# Minibinder substitutions against an HU family DNA-binding protein

A glycine sat partway along one helix of the target, an HU family DNA-binding protein from a Gammaproteobacteria bacterium, leaving a spot with no side chain. The binding site ran from this helical surface to a neighboring strand. All structures and binding effects described here were computed, not measured.

Target sequence: MQKRDLVEHVRHEAGLTRKEAKSAVDAVLSGITQALTDGDSVVLTGFGSLSARHRAAYTARHPRTGEPVAVPARKHVVFKAGKLLNESVNG

Starting 86-residue minibinder: SRKIRVDLAEKDGKHTLTVTVTKEEDGKEKELFTVTVTVTKDGVVIEGTPSARSLVERLKREAKKYSNPYVILAILLGMILRAASN

Predicted starting complex, target first:
Amino acid sequence: MQKRDLVEHVRHEAGLTRKEAKSAVDAVLSGITQALTDGDSVVLTGFGSLSARHRAAYTARHPRTGEPVAVPARKHVVFKAGKLLNESVNG
Amino acid sequence: SRKIRVDLAEKDGKHTLTVTVTKEEDGKEKELFTVTVTVTKDGVVIEGTPSARSLVERLKREAKKYSNPYVILAILLGMILRAASN
């Protein structure tokens, strides 16, 4: 499922125009993205939670030469599914 | 860091979106603000704790641009999430 398929699903299920459905989907995704970028977590009751974890910078070794390679600090997003979502997936 | 809890409920044509923003300080979870958006056939009611007063006014202005309850809730949720992250 791509974003455009989600927009079509929302359009159909909520009885919206395509423009309205796209605006709604974009607004939610943009809001979640901003919260995570700022280091905050988002809990969607009945669905799951999203957070960003910080990984510190470190030095690795090049797999062929063994020379030191600087790996910068970065964040990565973690999703934790809620109970209802996990139950739904398992039927 | 902040925790943003989003609760959406629907009953008898009434849609209620509640967003609660908290922050952990000294091992305790402290509420920063809460915003509630209620959409019914009679209109849209937007309420918040005193600390969210300016956000609530912005949400009221934006809500007037739409009539569909799902569009209103999605747009306002996006605005609240962006405001809560700062």

The binder's first strand paired with target S41, V43 and T45, while its second helix lay across the target's helices and that glycine, G31. Each round placed substitutions in the binder, starting from the best design so far.

## Round 1: I75M

Binder I75, in the second helix, rested against target S23. Under I75M, the predicted affinity moved upward. M75 kept S23 and reached target A27, and binder R5 gained contact with target V43. The longer, unbranched methionine probably covered these small side chains more fully. I75M was carried forward.

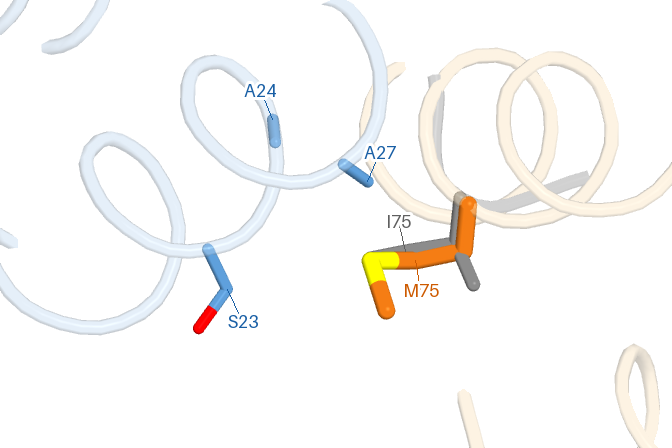
I75M near target S23, A24 and A27, with the old side chain gray, the new one orange and target residues blue. Here and below, any dashes link polar atoms that lie close in one sampled model; a bond that most other predictions lack is treated as absent in the text.

## Round 2: V6M

Binder V6, in the first strand, made backbone hydrogen bonds with target V43 and T45 and leaned on L44. Following V6M, the binder was expected to bind far less tightly. No reliable bound arrangement emerged. Methionine may have been too long for the space beside the paired strands, and valine stayed.

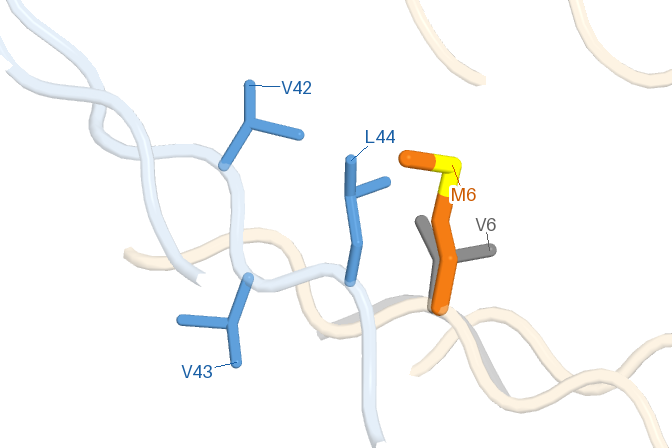
V6M beside target V42, V43 and L44.

## Round 3: L81V

Binder L81, in the second helix, lay against target G31 and I32. From what the model said, L81V likely diminished binding. V81 retained G31 but lost I32, and binder L77 lost target V28. Valine seemed too short to fill the space over the glycine and reach the hydrophobic residue beyond. Leucine was kept.

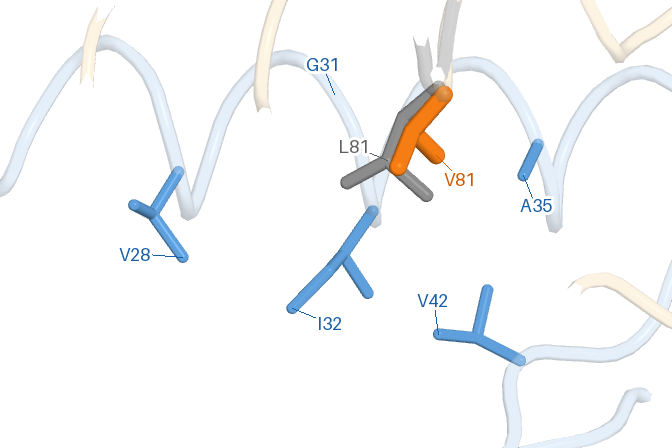
L81V among target V28, G31, I32, A35 and V42.

## Round 4: N68Y/S85Y

Binder N68, in a loop, touched target L16. Binder S85, late in the second helix, met target Q34, A35 and D38 and hydrogen-bonded to the A35 backbone. Under N68Y/S85Y, the computed affinity fell steeply. The complex could not be modelled with confidence. Either large ring might have crowded the interface, and both were discarded.

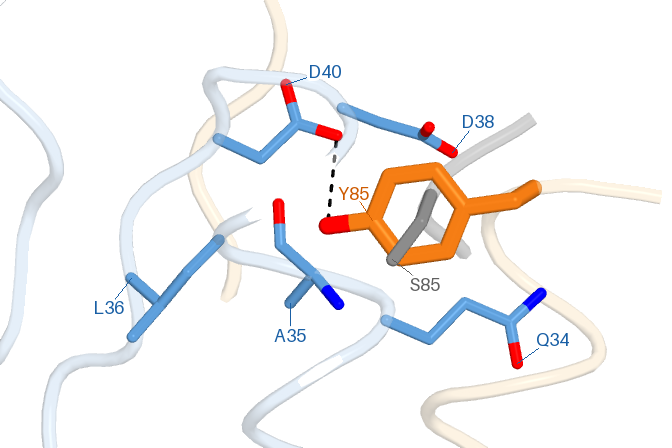
S85Y near target Q34, A35, L36, D38 and D40.

## Round 5: K3R/M75A

Binder K3, in the first strand, lay on target V43, and binder M75 covered target S23 and A27. Following K3R/M75A, much weaker binding was predicted. R3 still met V43, but A75 had no lasting target contact, and binder L77 and L81 lost target V28 and I32, respectively. Shortening the methionine plausibly loosened the helix, though neither substitution was tested alone. The pair was dropped.

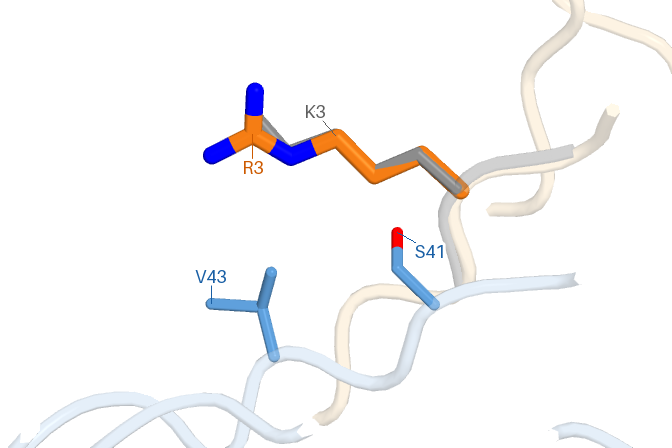
K3R beside target S41 and V43.

## Round 6: K3R/A74M

Binder K3 again started against target V43, while binder A74, in the second helix, touched only target A24. According to the model, K3R/A74M likely enhanced binding. R3 kept V43, and M74 extended among target V10, A24, V25 and V28. Filling this hydrophobic patch was a plausible explanation, but a contribution from arginine could not be excluded. Both substitutions were carried forward.

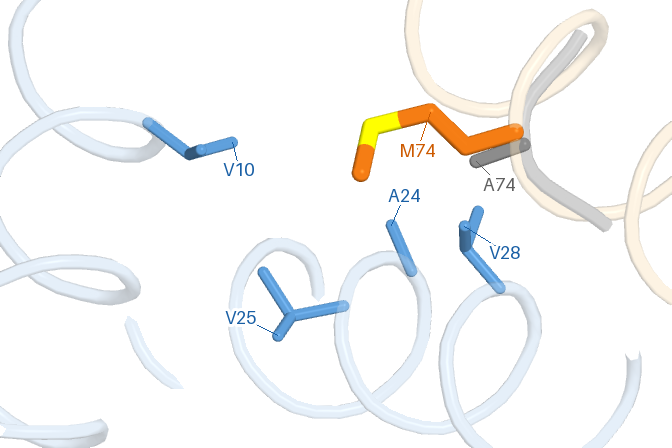
A74M among target V10, A24, V25 and V28.

## Round 7: V6I

Binder V6 still joined the strand pairing at target V43 and T45 and touched L44. Under V6I, the modelled affinity moved downward. I6 preserved those contacts. Farther away, binder R82 lost target Q34, and binder S85 traded its hydrogen bond with target D38 for one with the A35 backbone. The local contacts did not explain the decline, although the extra carbon may have nudged the binder. Valine remained.

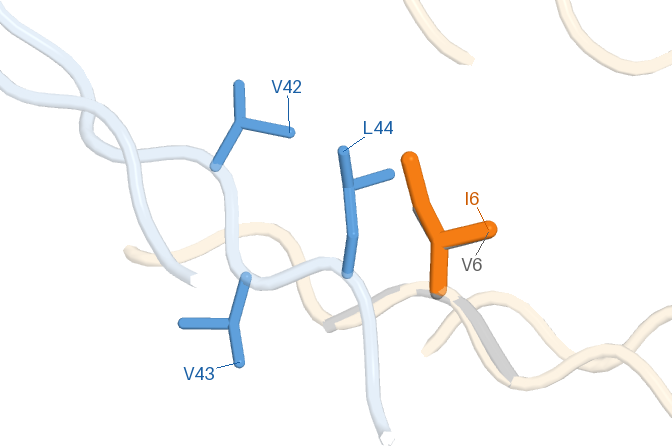
V6I beside target V42, V43 and L44.

## Round 8: R82N

Binder R82, in the second helix, lay along target Q34 and hydrogen-bonded to the backbone of A27. Following R82N, the binder was expected to hold the target less tightly. N82 only grazed target G31 and Q34. Asparagine can donate hydrogen bonds but apparently lacked the necessary reach, so arginine stayed.

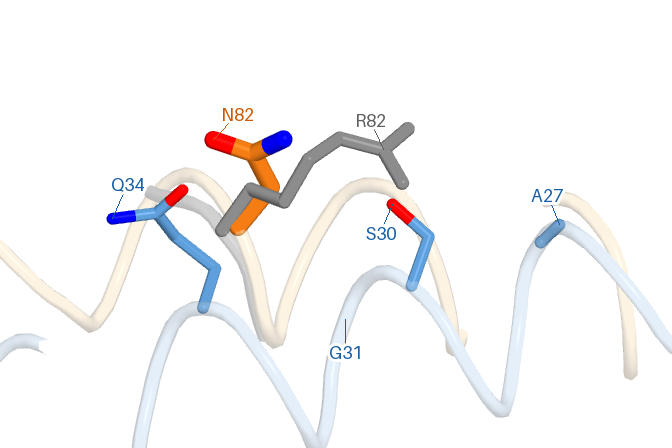
R82N near target A27, S30, G31 and Q34.

## Round 9: G78W/S85H

Binder G78, in the second helix, skimmed target A27, V28 and G31. Binder S85 met target Q34, A35 and D38, with a hydrogen bond to D38. From what the model said, G78W/S85H likely diminished binding severely. No dependable placement was found. Tryptophan could have wedged the helices apart, but histidine might also have interfered. Neither was kept.

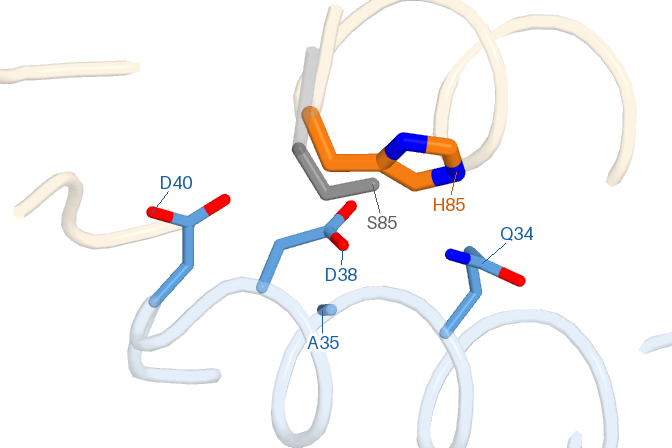
S85H near target Q34, A35, D38 and D40.

## Round 10: S85V

Binder S85 sat against target Q34, A35 and D38 and hydrogen-bonded to the aspartate. Under S85V, the predicted affinity declined. V85 touched the same residues without the hydrogen bond. A small hydroxyl-bearing side chain probably suited this polar edge better than a branched hydrocarbon, and serine was retained.

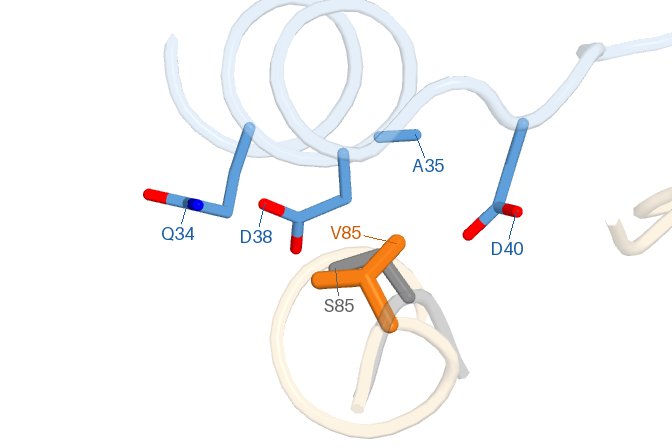
S85V near target Q34, A35, D38 and D40.

## Round 11: L81F

Binder L81 covered target G31 and I32. Following L81F, looser binding was predicted. F81 kept both and reached target V42, but binder M74, L77 and R82 lost target V10, V28 and Q34, respectively. The ring appeared to gain its contact by displacing the rest of the helix. Leucine, intermediate in size between valine and phenylalanine, stayed.

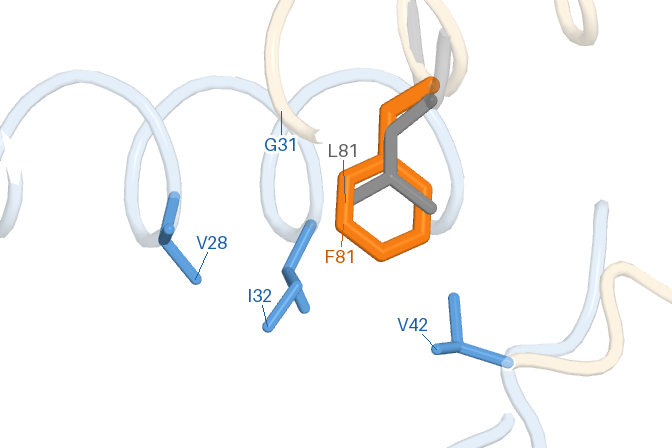
L81F among target V28, G31, I32 and V42.

## Round 12: R2N

Binder R2, early in the first strand, touched target D40 and used its backbone to hydrogen-bond with D40 and S41. By the model's account, R2N likely had little effect on binding. N2 preserved all of these contacts, suggesting that the backbone mattered more here than a positive charge. The best design so far kept arginine.

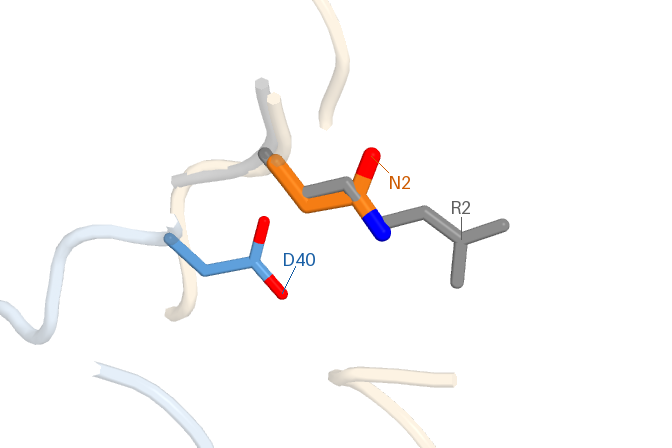
R2N beside target D40.

## Round 13: V6I/I46V

Binder V6 paired with target V43 and T45 and contacted L44, whereas binder I46, in the fourth strand, had no persistent target contact. Under V6I/I46V, the computed affinity moved downward. I6 kept the local contacts, V46 stayed off the target, and binder S85 again switched its hydrogen bond from target D38 to the A35 backbone. The result resembled V6I alone, so trimming position 46 offered no evident rescue. Both were set aside.

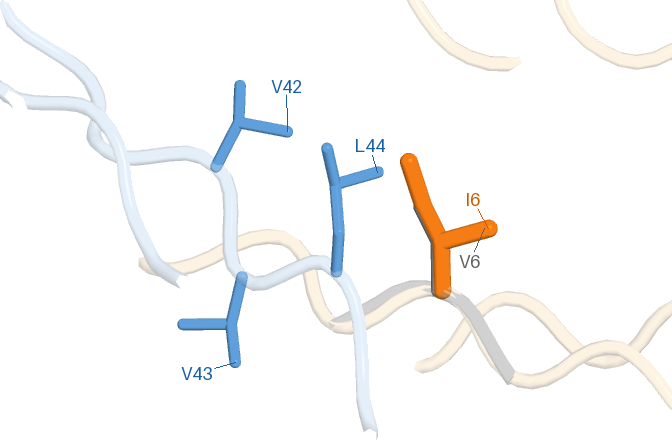
V6I alongside target V42, V43 and L44.

## Round 14: S1T/R3A

Binder S1, at the chain's start, brushed target G39 and D40, and binder R3 lay across target V43. Following S1T/R3A, the binder was expected to bind much less tightly. T1 remained marginal, while A3 lost V43 and only grazed target S41. Losing the long side chain over V43 was the likelier cause, though it was not isolated. The pair was rejected.

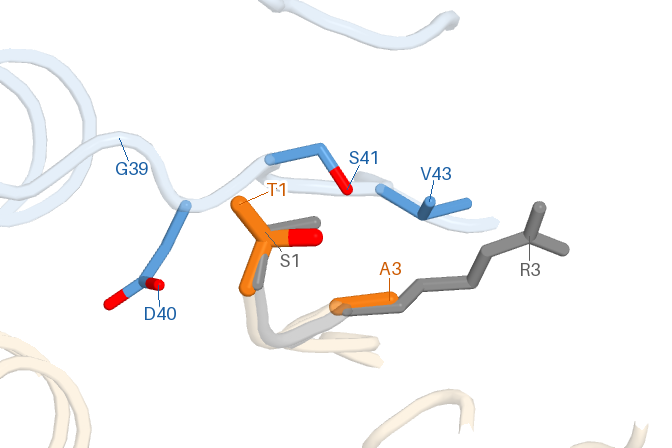
S1T/R3A near target G39, D40, S41 and V43.

## Round 15: V71L

Binder V71, early in the second helix, contacted target L16 and E20. From what the model said, V71L likely enhanced binding greatly. L71 had the same partners, so contacts alone did not explain the gain. Leucine may have fitted more snugly against L16 and the hydrocarbon part of E20, and it generally favors helices more than valine does. V71L was carried forward.

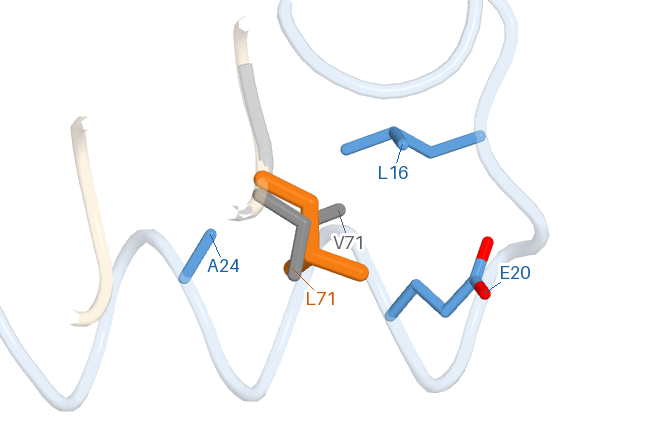
V71L near target L16, E20 and A24.

## Round 16: I4Q

Binder I4, in the first strand, formed backbone hydrogen bonds with target S41 and V43. Under I4Q, the predicted affinity hardly moved. Q4 maintained the pairing and added a hydrogen bond to target D40, while the backbone of binder R2 lost its own bond to D40. The two changes may have offset each other. Isoleucine stayed.

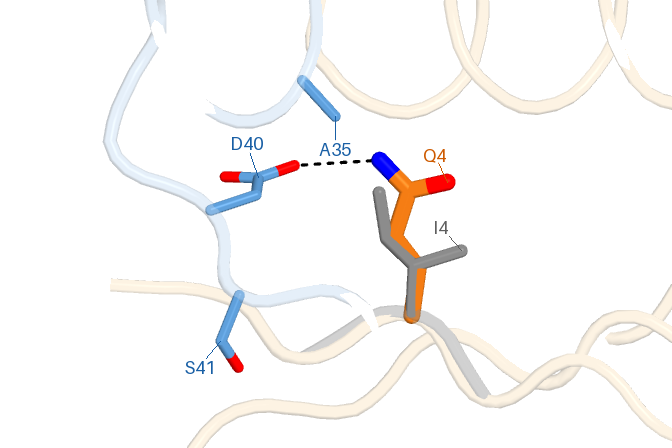
I4Q near target A35, D40 and S41.

## Round 17: R2K

Binder R2 lay against target D40, with backbone hydrogen bonds to D40 and S41. Following R2K, the binder was expected to bind about as tightly as the best design so far. K2 retained these contacts and added a salt bridge with D40. Water may have weakened the benefit of that charge pair, consistent with the tolerance of neutral asparagine here. R2K was not adopted.

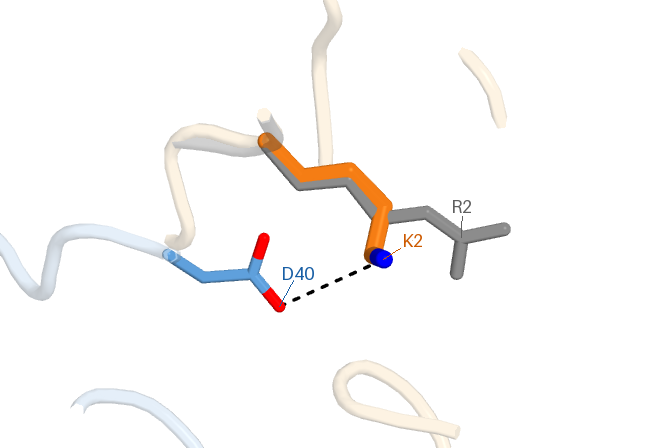
R2K beside target D40.

## Round 18: N86L

Binder N86, the terminal residue, made only glancing contact with target D38. In the model, N86L likely left binding about the same. L86 found no stable partner on the target, so this position probably lay too far out to matter much. Asparagine was kept.

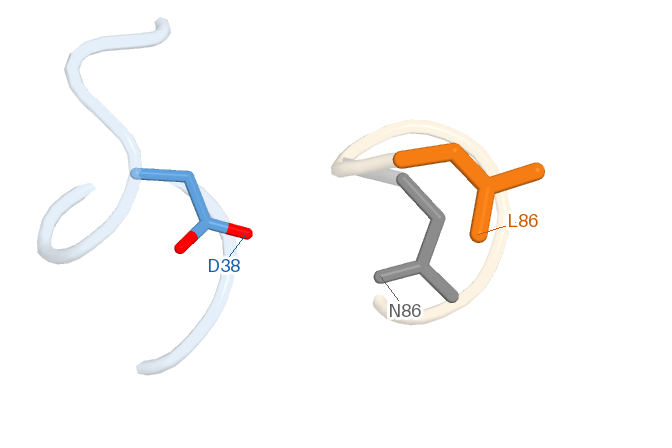
N86L near target D38.

## Round 19: V6H

Binder V6 sat against target L44, its backbone bonded to V43 and T45. Under V6H, the modelled affinity dropped sharply. The prediction gave no trustworthy complex. A polar ring probably fitted poorly beside L44, and the results with methionine and isoleucine also suggested little room for anything larger than valine, which remained.

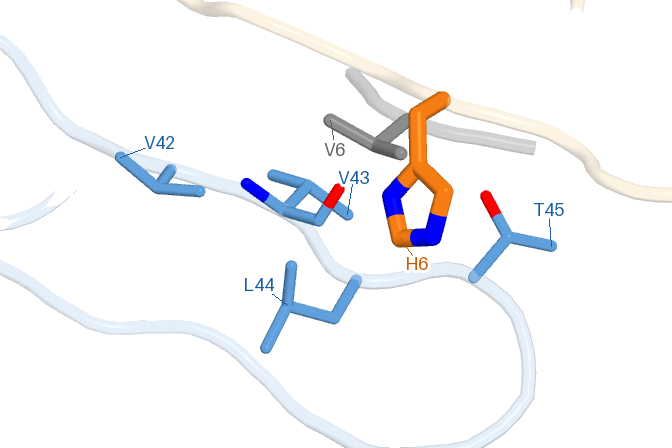
V6H beside target V42, V43, L44 and T45.

## The resulting design

The best design overall came from round 15 and carried K3R/V71L/A74M/I75M. It was predicted to bind far better than the starting design, with a confidently modelled interface.

Final sequence: SRRIRVDLAEKDGKHTLTVTVTKEEDGKEKELFTVTVTVTKDGVVIEGTPSARSLVERLKREAKKYSNPYLILMMLLGMILRAASN

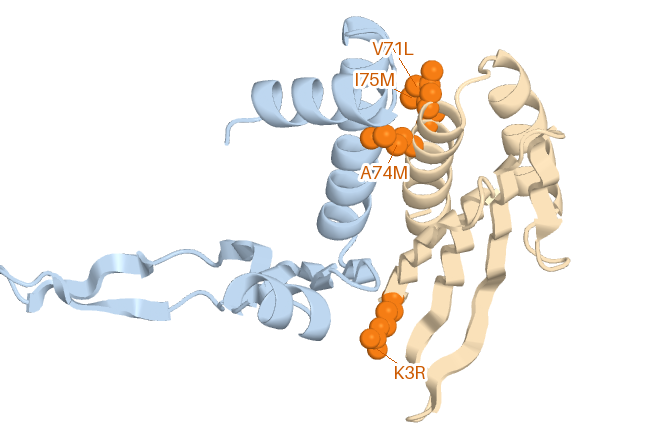
The final complex, with the target pale blue, the binder pale orange and side chains that differ from the start shown as orange spheres.

## What the predictions favored

Along the target's strand, the predictions favored backbone pairing through binder positions 2, 4 and 6. Positions 2 and 4 tolerated the side chains tried, and added polar contacts with target D40 brought no clear gain. Position 6 preferred compact valine beside target L44 over every larger replacement. A long side chain at position 3, covering target V43, appeared useful, although it was never varied alone.

Across the target's helices, the predictions favored fitted, nonaromatic hydrophobic side chains: binder L71 against target L16 and E20, M75 over S23 and A27, and L81 over G31 and I32. Binder M74, among target V10, A24, V25 and V28, fitted this pattern but arrived together with K3R. At the polar edge near target Q34 and D38, long R82 and small S85 were preferred on the binder, though their hydrogen bonds varied between models and were not seen in the final one.

The predictions argued against shortening binder position 81 or 82, enlarging position 6 or 81, and putting valine at 85. Paired substitutions that placed alanine at 3 or 75, or rings at 68, 78 and 85, also fared badly, with individual responsibility unresolved.